Mutating a minibinder against an Actinomycetes PKD domain-containing protein

The target is a PKD domain-containing protein from an Actinomycetes bacterium, possibly just one domain of it: MLRSPDDIARTARDSFIELLPRAQPSYQPANGALVNLPAIFAANEPTEVGPIYRTLSGYRVRITASAQWRWRFGDGQSLVTASPGGRYPNTSVRHTYLNARSRTVRLTTSWTGEFSVDGQGPFLIAGGPIRLGSSLAVKVRPATAQLIASN

The starting design is a minibinder of 65 residues: MKEKEFKVEIIFENGEPVIVLGVKIGDHNYLYKLNPGSYSKEDLEEVKEIVSDELIKQVLDQLGV

Here is the predicted structure of the unmutated complex.
């Protein structure tokens, strides 16, 4: 007979927290975002981590975690994504700044943990998501396309 | 009815790489320049790939097409 999932979920939380990576956010173009043109962002972390295996109360427990991202771009705009973004050609996380001011982007990664017990599950790990913050300095440069010839 | 053609390239001006966008609409040709400054050619290739679609859109909007 399986132990109560709630009982194991509480003890699995510490193992879940130990599994979690830290974001190392980055952006393109690398030498500065251009005003009125898109910049592309990456959290540089996986969407899922694990599995890891632990013995908890005599049972074999398989633990995984999955992520969601909130991007605060420093200009009053924000975005929630299921993708960590990436480098070009991955444009799934992009933002366009309207003035040439240095910005701090603040990224919150929300990790939700799941476990299974001897192949039964998945069940949610107790205590709700773990939210981890990171930040990224973004240079924003002026740029204007100029008509230089026509006929 | 008029065909539109676009070409985004990097050229060198006075030893410095710049992005140019050529636009042809019917018999009319337009040449635009984007010079963000302080980029190597390699870095500017990255800029070109990231921004070309939006740059084209903005130029077409300026031209009223």
């Amino acid at each position: 007979m399986l132990r109560s999932p709630d009982d194991i979920a509480r003890t699995a939380r510490d193992s879940f927290i130990e599994l979690l990576p830290r974001a190392q956010p980055s952006y393109q173009p690398a030498n500065g975002a251009l005003v009125n043109l898109p910049a592309i962002f990456a959290a540089n972390e996986p969407t899922e981590v694990g599995p890891i295996y632990r013995t908890l109360s005599g049972y074999r427990v398989r633990i995984t975690a999955s992520a969601q991202w909130r991007w605060r771009f420093g200009d009053g705009q924000s975005l929630v994504t299921a993708s960590p973004g990436g480098r070009y050609p991955n444009t799934s996380v992009r933002h366009t700044y309207l003035n040439a001011r240095s910005r701090t982007v603040r990224l919150t990664t929300s990790w939700t943990g799941e476990f299974s017990v001897d192949g039964q599950g998945p069940f949610l790990i107790a205590g709700g998501p773990i939210r981890l913050g990171s930040s990224l300095a973004v240079k924003v440069r002026p740029a204007t396309a100029q008509l230089i010839a026509s006929n | 009815m008029k065909e539109k053609e676009f070409k985004v390239e990097i050229i060198f001006e006075n030893g410095e790489p710049v992005i140019v966008l050529g636009v042809k609409i019917g018999d009319h040709n337009y040449l635009y320049k984007l010079n963000p400054g302080s980029y190597s050619k390699e870095d500017l290739e990255e800029v070109k790939e990231i921004v070309s679609d939006e740059l084209i859109k903005q130029v077409l909007d300026q031209l009223g097409v």

The site has two main parts. The binder's third strand pairs with the target's C-terminal stretch, from Q146 to N151. The binder's first helix lies across a patch that includes target Q28, P29, L37, P38, I40 and Y88. All structures and binding outcomes here are computed, not measured. Each mutant is made from the working design, the best one so far, and mutations always name binder residues.

Problem 1. Y30 rests against target L147 and S150, while E49 touches and hydrogen-bonds to target Y88. Do Y30->W and E49->D cost us anything in predicted binding?

Solution. Yes, a great deal, and the working design stays as it is. The mutant cannot be placed reliably on the target, so its contacts are unknown. Tryptophan may be too bulky or aspartate too short, but their effects cannot be separated.

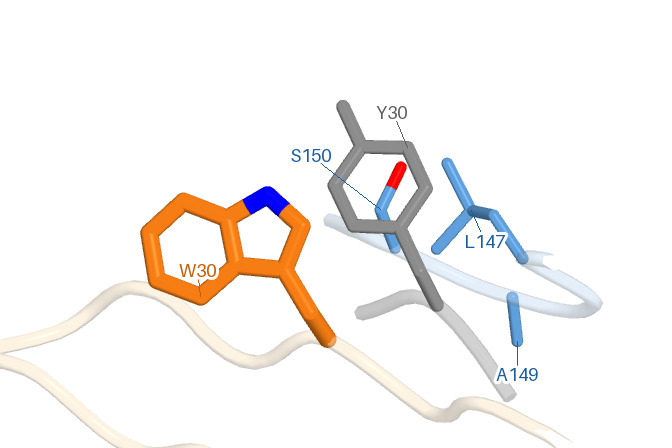
Y30->W beside target L147, A149 and S150, with the old side chain gray, the new one orange and target residues blue. Here and below, any dashes link polar atoms that lie close in one sampled model; the text follows the consensus of the predictions, so the two can differ.

Problem 2. N29 hydrogen-bonds to target N151 through both backbone and side chain, and I50 sits among target Q28, P29, P38, I40 and Y88. Do N29->Y and I50->K weaken or strengthen modelled binding?

Solution. They weaken it greatly and are dropped. The binder shifts, and K50 lies against target N36, away from the old patch. Y29 keeps only the backbone bonds. A charged lysine probably suits that largely nonpolar patch poorly, though the tyrosine may contribute.

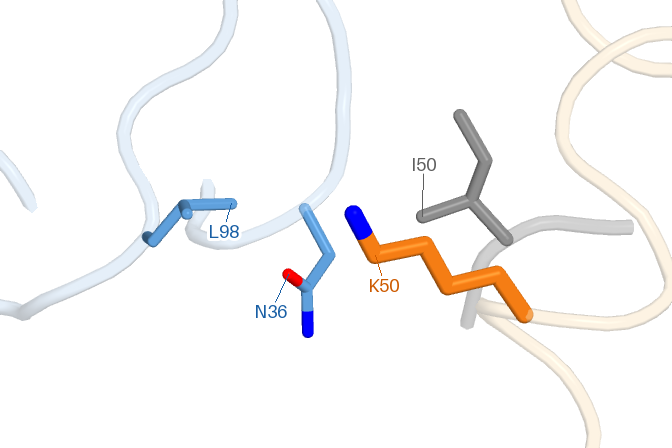
I50->K with target N36 and L98, the old binder laid onto the new pose.

Problem 3. E46 touches and hydrogen-bonds to target Q28, bonds to the backbone of target A30 and forms a salt bridge with target R87. Is the E46->I mutant predicted to improve on the working design?

Solution. No, it is a step backward. I46 still touches target Q28, but the polar links vanish, and binder I50 loses target Q28 and P29. This position seems to need a side chain that can accept hydrogen bonds, which isoleucine cannot do.

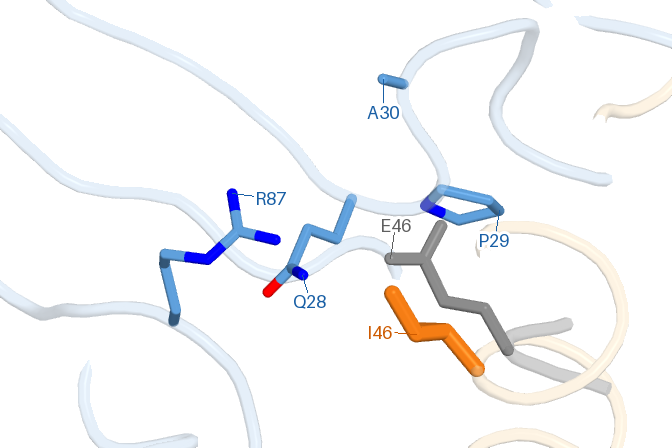
E46->I with target Q28, P29, A30 and R87.

Problem 4. L31 pairs its backbone with target I148 and A149 and leans on I148. Determine whether predicted binding rises after L31->K.

Solution. No, it falls. K31 keeps the pairing and touches both target residues, while binder I50 loses target P38. The contacts explain little, but leucine is plausibly a better neighbor than a charged side chain for the nonpolar target I148.

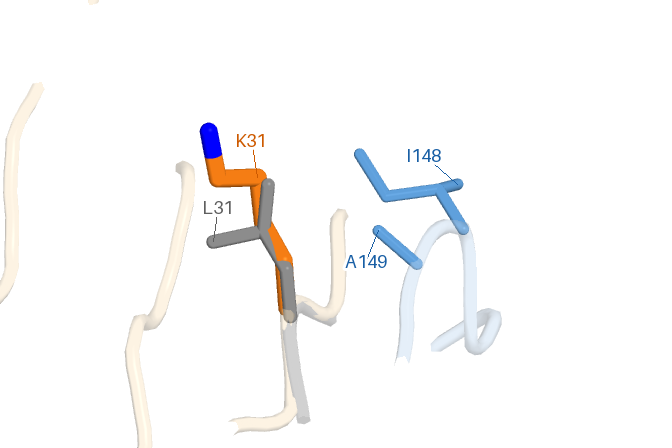
L31->K with target I148 and A149.

Problem 5. N29 bonds to target N151, and E54 lies against target L37 and P38. Do N29->E and E54->D improve the binder's expected affinity?

Solution. No, expected affinity drops sharply, and no dependable bound arrangement emerges. The shorter aspartate might fail to reach its partners, but there are no contacts to confirm this, and neither mutation is tested alone.

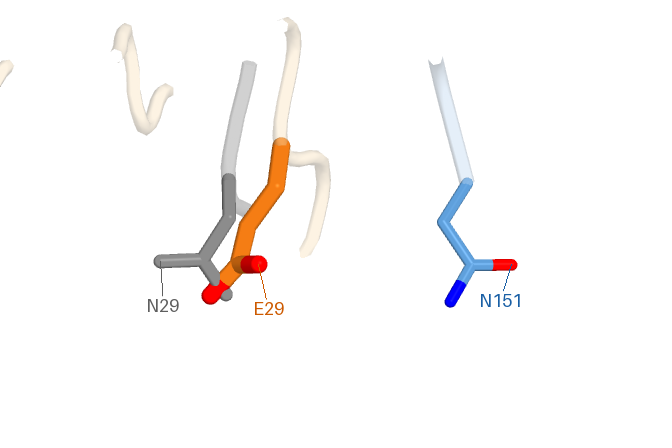
N29->E beside target N151.

Problem 6. In the binder's loops, D27 only grazes target N151, while Y39 touches target N31 and bonds to the backbone of target G32. Do D27->K and Y39->E cost us anything in predicted binding?

Solution. No, predicted binding gains, and both mutations enter the working design. K27 remains at the fringe of target N151. E39 trades the tyrosine's contacts for a salt bridge with target R141, and binder Y32 loses target A145. The new charge pair is a plausible reason for the gain, although neither mutation can be credited separately.

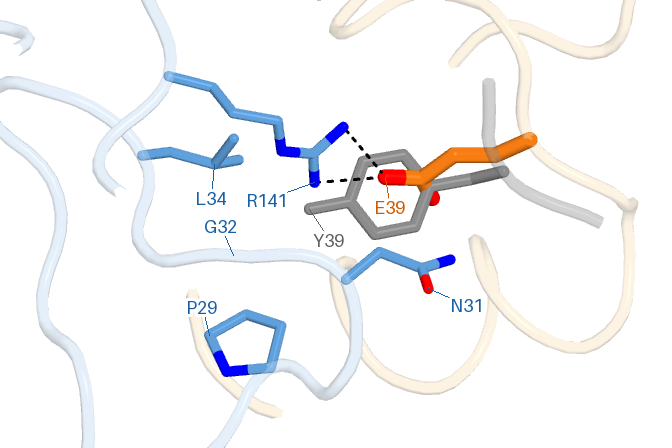
Y39->E with target P29, N31, G32, L34 and R141.

Problem 7. N29 makes backbone hydrogen bonds with target N151, and E49 rests on target Y88. Do N29->T and E49->G weaken or strengthen computed binding?

Solution. They weaken it severely. The binder moves, T29 keeps just the backbone-to-backbone pairing, and G49 has no lasting contact with the target. Glycine removes the side chain that met target Y88 and tends to destabilize helices, which may account for part of the loss.

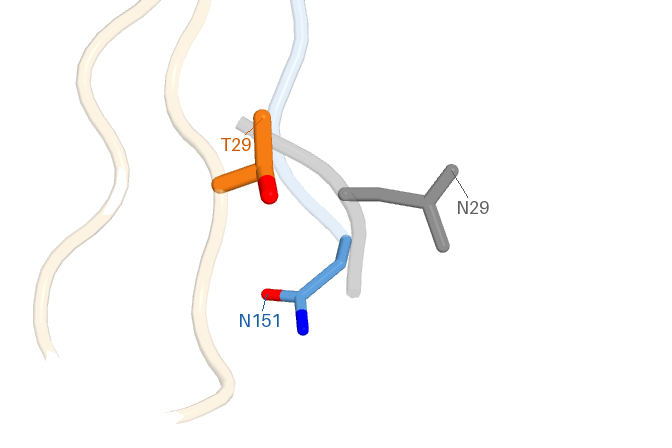
N29->T beside target N151.

Problem 8. E39 forms a salt bridge with target R141, while E46 touches target P29 and bonds to target Q28 and the A30 backbone. Is the mutant with E39->R and E46->H predicted to be an improvement?

Solution. No, it is a long step backward, with no trustworthy placement on the target. Arginine would bring a positive charge near target R141, and histidine may not reproduce the bonds of E46. Either or both could be responsible.

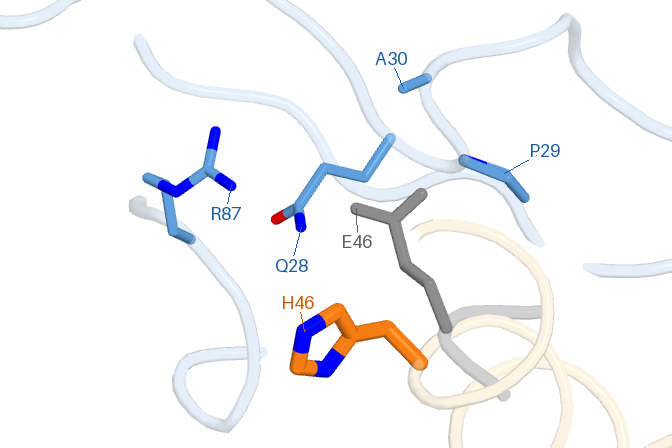
E46->H with target Q28, P29, A30 and R87, the mutant laid onto the earlier design's pose.

Problem 9. P36 touches target L34, and I50 fits against target Q28, P29 and Y88. Determine whether modelled binding rises after P36->Y and I50->W.

Solution. No, it falls steeply, and the complex is too uncertain to read contacts from. Tryptophan may overfill the space that isoleucine occupies, and replacing proline may loosen the loop after the binder's pairing strand.

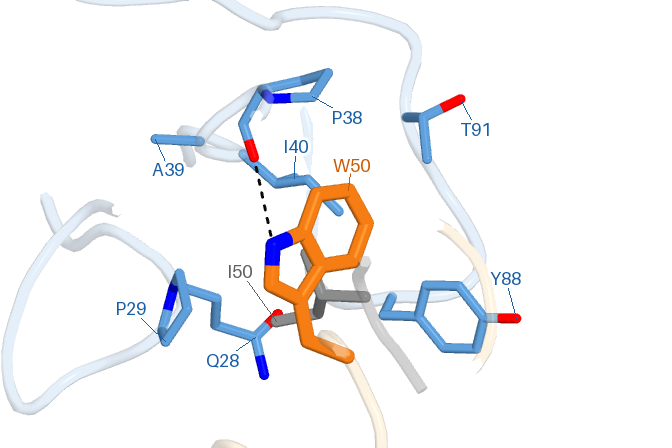
I50->W among target residues including Q28, P29, P38, I40 and Y88.

Problem 10. Y32, on the pairing strand, lies against target Q146 and L147. Does Y32->L improve predicted affinity?

Solution. No, predicted affinity is about steady, and the working design keeps Y32. L32 touches the same residues and target A145, while binder N29 switches its backbone pairing from target N151 to S150. Nonpolar bulk seems sufficient here, without an aromatic ring or hydroxyl.

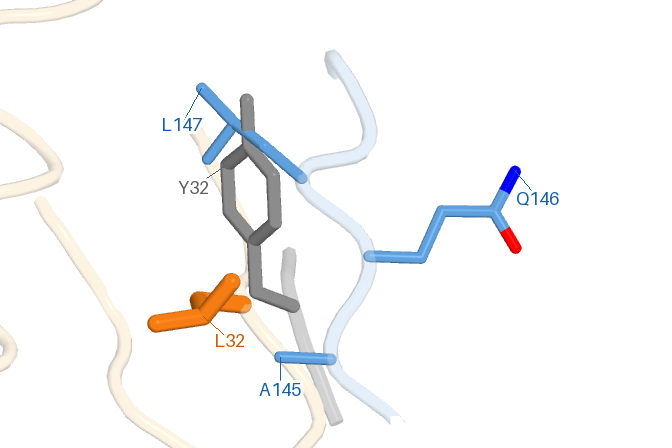
Y32->L with target A145, Q146 and L147.

Problem 11. K33 pairs its backbone with target Q146 and lays its side chain on target I148. Does K33->M cost us anything in computed binding?

Solution. No, computed binding gains, and M33 joins the working design. It keeps the same partners, while binder L34 now reaches target L34 and binder P36 reaches target R141. Methionine is long and flexible like lysine but uncharged, so it probably covers target I148 more favorably. This agrees with L31->K, where adding a charge beside the same target residue is unfavorable.

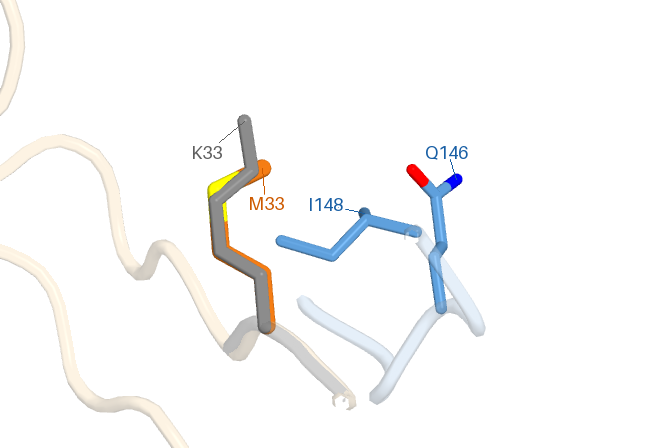
K33->M with target Q146 and I148.

Problem 12. Y30 covers target L147 and S150. Does Y30->N weaken or strengthen predicted binding?

Solution. It weakens it greatly. N30 still touches target L147 and even hydrogen-bonds to target S150, but the neighboring contacts gained with M33 disappear. A small polar side chain apparently cannot replace the broad ring. Size alone may not suffice either, since the mutant containing W30 also fares badly, albeit with a second mutation.

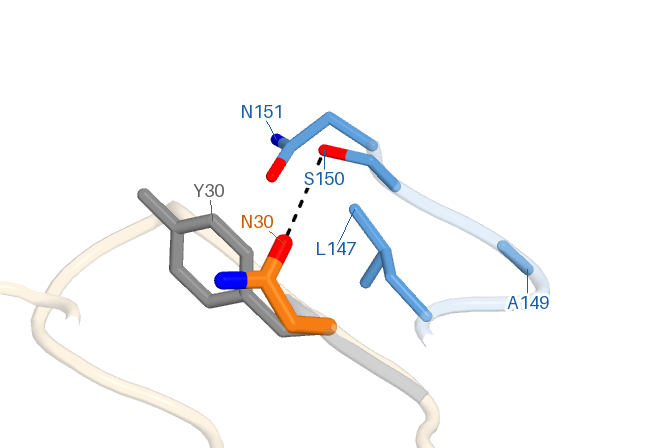
Y30->N with target L147, A149, S150 and N151.

Problem 13. On the helix, E49 meets target Y88, and Q58 hydrogen-bonds to the backbone of target N36. Are E49->S and Q58->V predicted to improve on the working design?

Solution. No, they are a large step backward. S49 still touches target Y88, but V58 only brushes target N36 and L37. Binder P36 and D43 also lose their links to target R141. Valine's side chain cannot hydrogen-bond, and both new residues favor helices less than the old ones, so the damage may be shared.

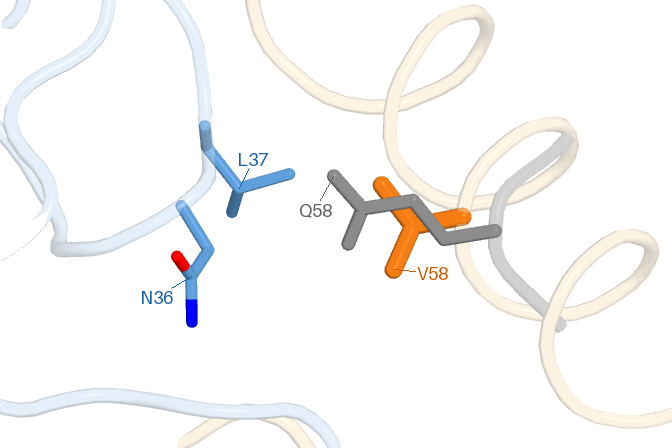
Q58->V with target N36 and L37.

Problem 14. V47 sits on the helix against target P29 and L34. Determine whether expected binding rises after V47->F.

Solution. No, it falls a long way. F47 touches the same residues, but binder L34 loses target L34, binder D43 loses its packing against target N31, and binder P36 exchanges packing for a backbone hydrogen bond with target R141. The larger ring probably crowds a space that fits valine.

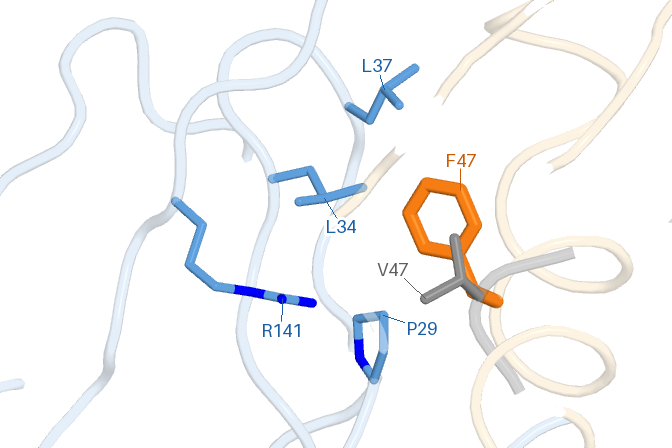
V47->F with target P29, L34, L37 and R141.

Problem 15. N35 has only slight contact with target A143, and P36 rests against target L34 and R141. Do N35->L and P36->Y improve modelled affinity?

Solution. No, modelled affinity drops heavily. L35 pairs its backbone with target T144 and touches target Q146, and Y36 adds target A143 to the proline's partners. However, binder L34 loses target L34 and T144, and binder D43 loses its salt bridge to target R141. The new contacts may come at the price of a useful loop shape that proline supports.

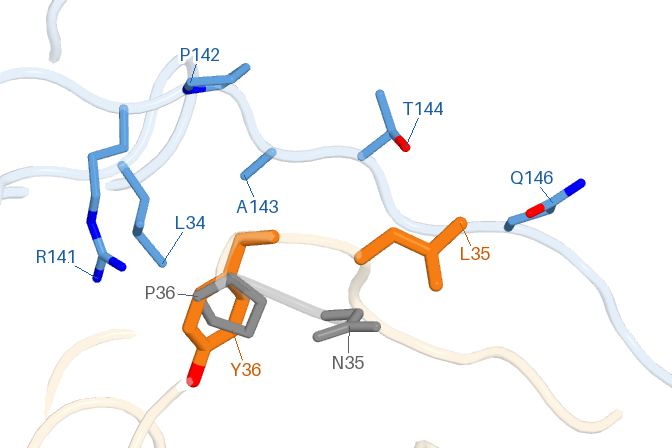
P36->Y and N35->L near target L34, R141, A143, T144 and Q146.

Problem 16. M33 pairs with target Q146 and covers target I148, while D43 touches target N31 and forms a salt bridge with target R141. Do M33->I and D43->E cost us anything in predicted binding?

Solution. Yes, much of it is lost. I33 keeps the backbone pairing but no longer reaches target I148. E43 touches and hydrogen-bonds to target N31 but lacks the salt bridge, and binder N29 pairs with target S150 instead of N151. Both mutations preserve chemical class, which suggests that length and shape matter at one or both positions.

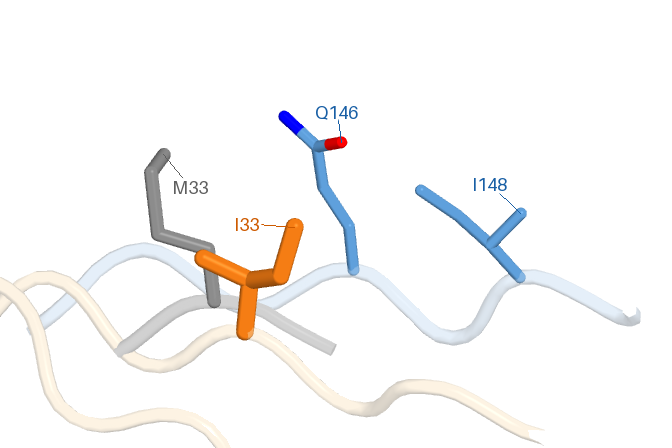
M33->I with target Q146 and I148.

Problem 17. K27 skims target N151, and N29 bonds to that residue through backbone and side chain. Do K27->E and N29->E weaken or strengthen computed binding?

Solution. Neither; it is about steady, and the working design is unchanged. E27 stays peripheral, and E29 loses the side-chain bond but keeps the backbone bonds. This tolerance hints that E54->D matters more in Problem 5 and Y39->E in Problem 6, though the surrounding sequences differ.

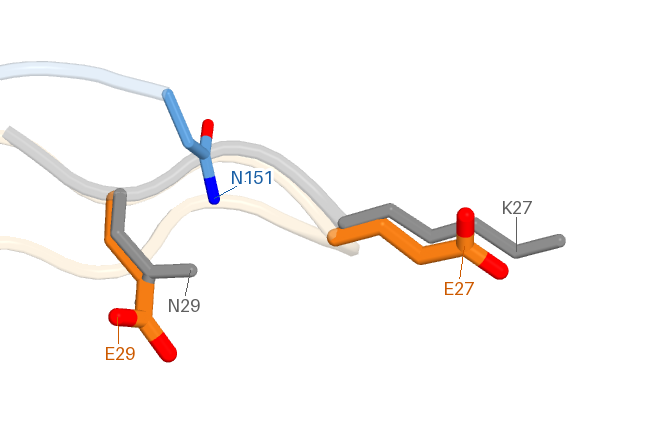
N29->E and K27->E beside target N151.

Problem 18. N29 holds target N151 with its side-chain amide as well as its backbone. Is the N29->Q mutant predicted to be an improvement?

Solution. No, it is roughly equal, so N29 stays. Q29 retains the backbone bonds without the side-chain bond, and binder L31 adds packing against target A149. The backbone appears to do most of the work at this position.

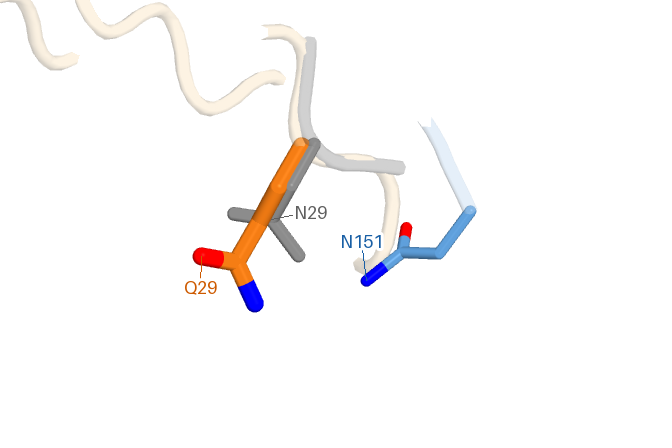
N29->Q beside target N151.

The best design overall carries D27->K, K33->M and Y39->E. It is predicted to bind far better than the start, with a confidently modelled interface. Its sequence is: MKEKEFKVEIIFENGEPVIVLGVKIGKHNYLYMLNPGSESKEDLEEVKEIVSDELIKQVLDQLGV

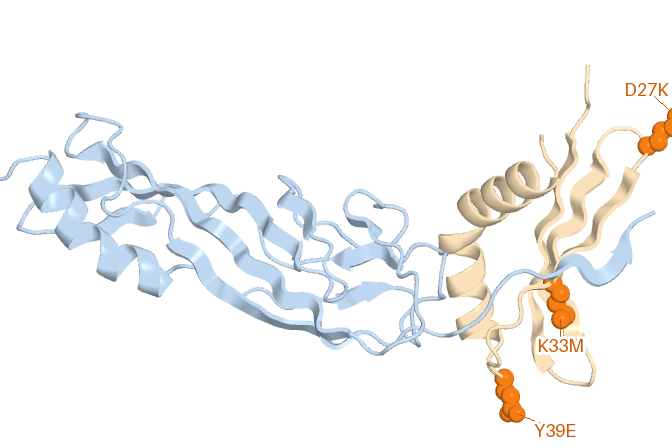
The whole final complex, with the target pale blue, the binder pale orange and the side chains that differ from the start as orange spheres.

Against this target, the predictions favor a binder strand, positions 29 to 33, that pairs with the backbone of target Q146 to N151 and covers its nonpolar side chains. They prefer tyrosine at 30 and accept tyrosine or leucine at 32, both beside target L147. Over target I148 they favor the uncharged L31 and M33. Position 29 accepts several polar side chains, and position 27 appears tolerant of either charge.

On the helix, the predictions favor the moderately sized, nonpolar V47 and I50 around target P29, with E46 hydrogen-bonding to target Q28 and A30. Evidence from paired mutations, which is less certain, supports keeping E49, E54 and Q58, along with P36 in the loop. It also supports an acidic side chain near target R141, a salt bridge made by E39 when first introduced and by D43 in the final complex.

The changes to avoid, as predicted, are lysine beside target I148, a small polar residue at binder position 30, a nonpolar one at 46 and a bulky ring at 47. Charge or extra bulk at 50 and shorter side chains along the helix's contact face are probably unfavorable too.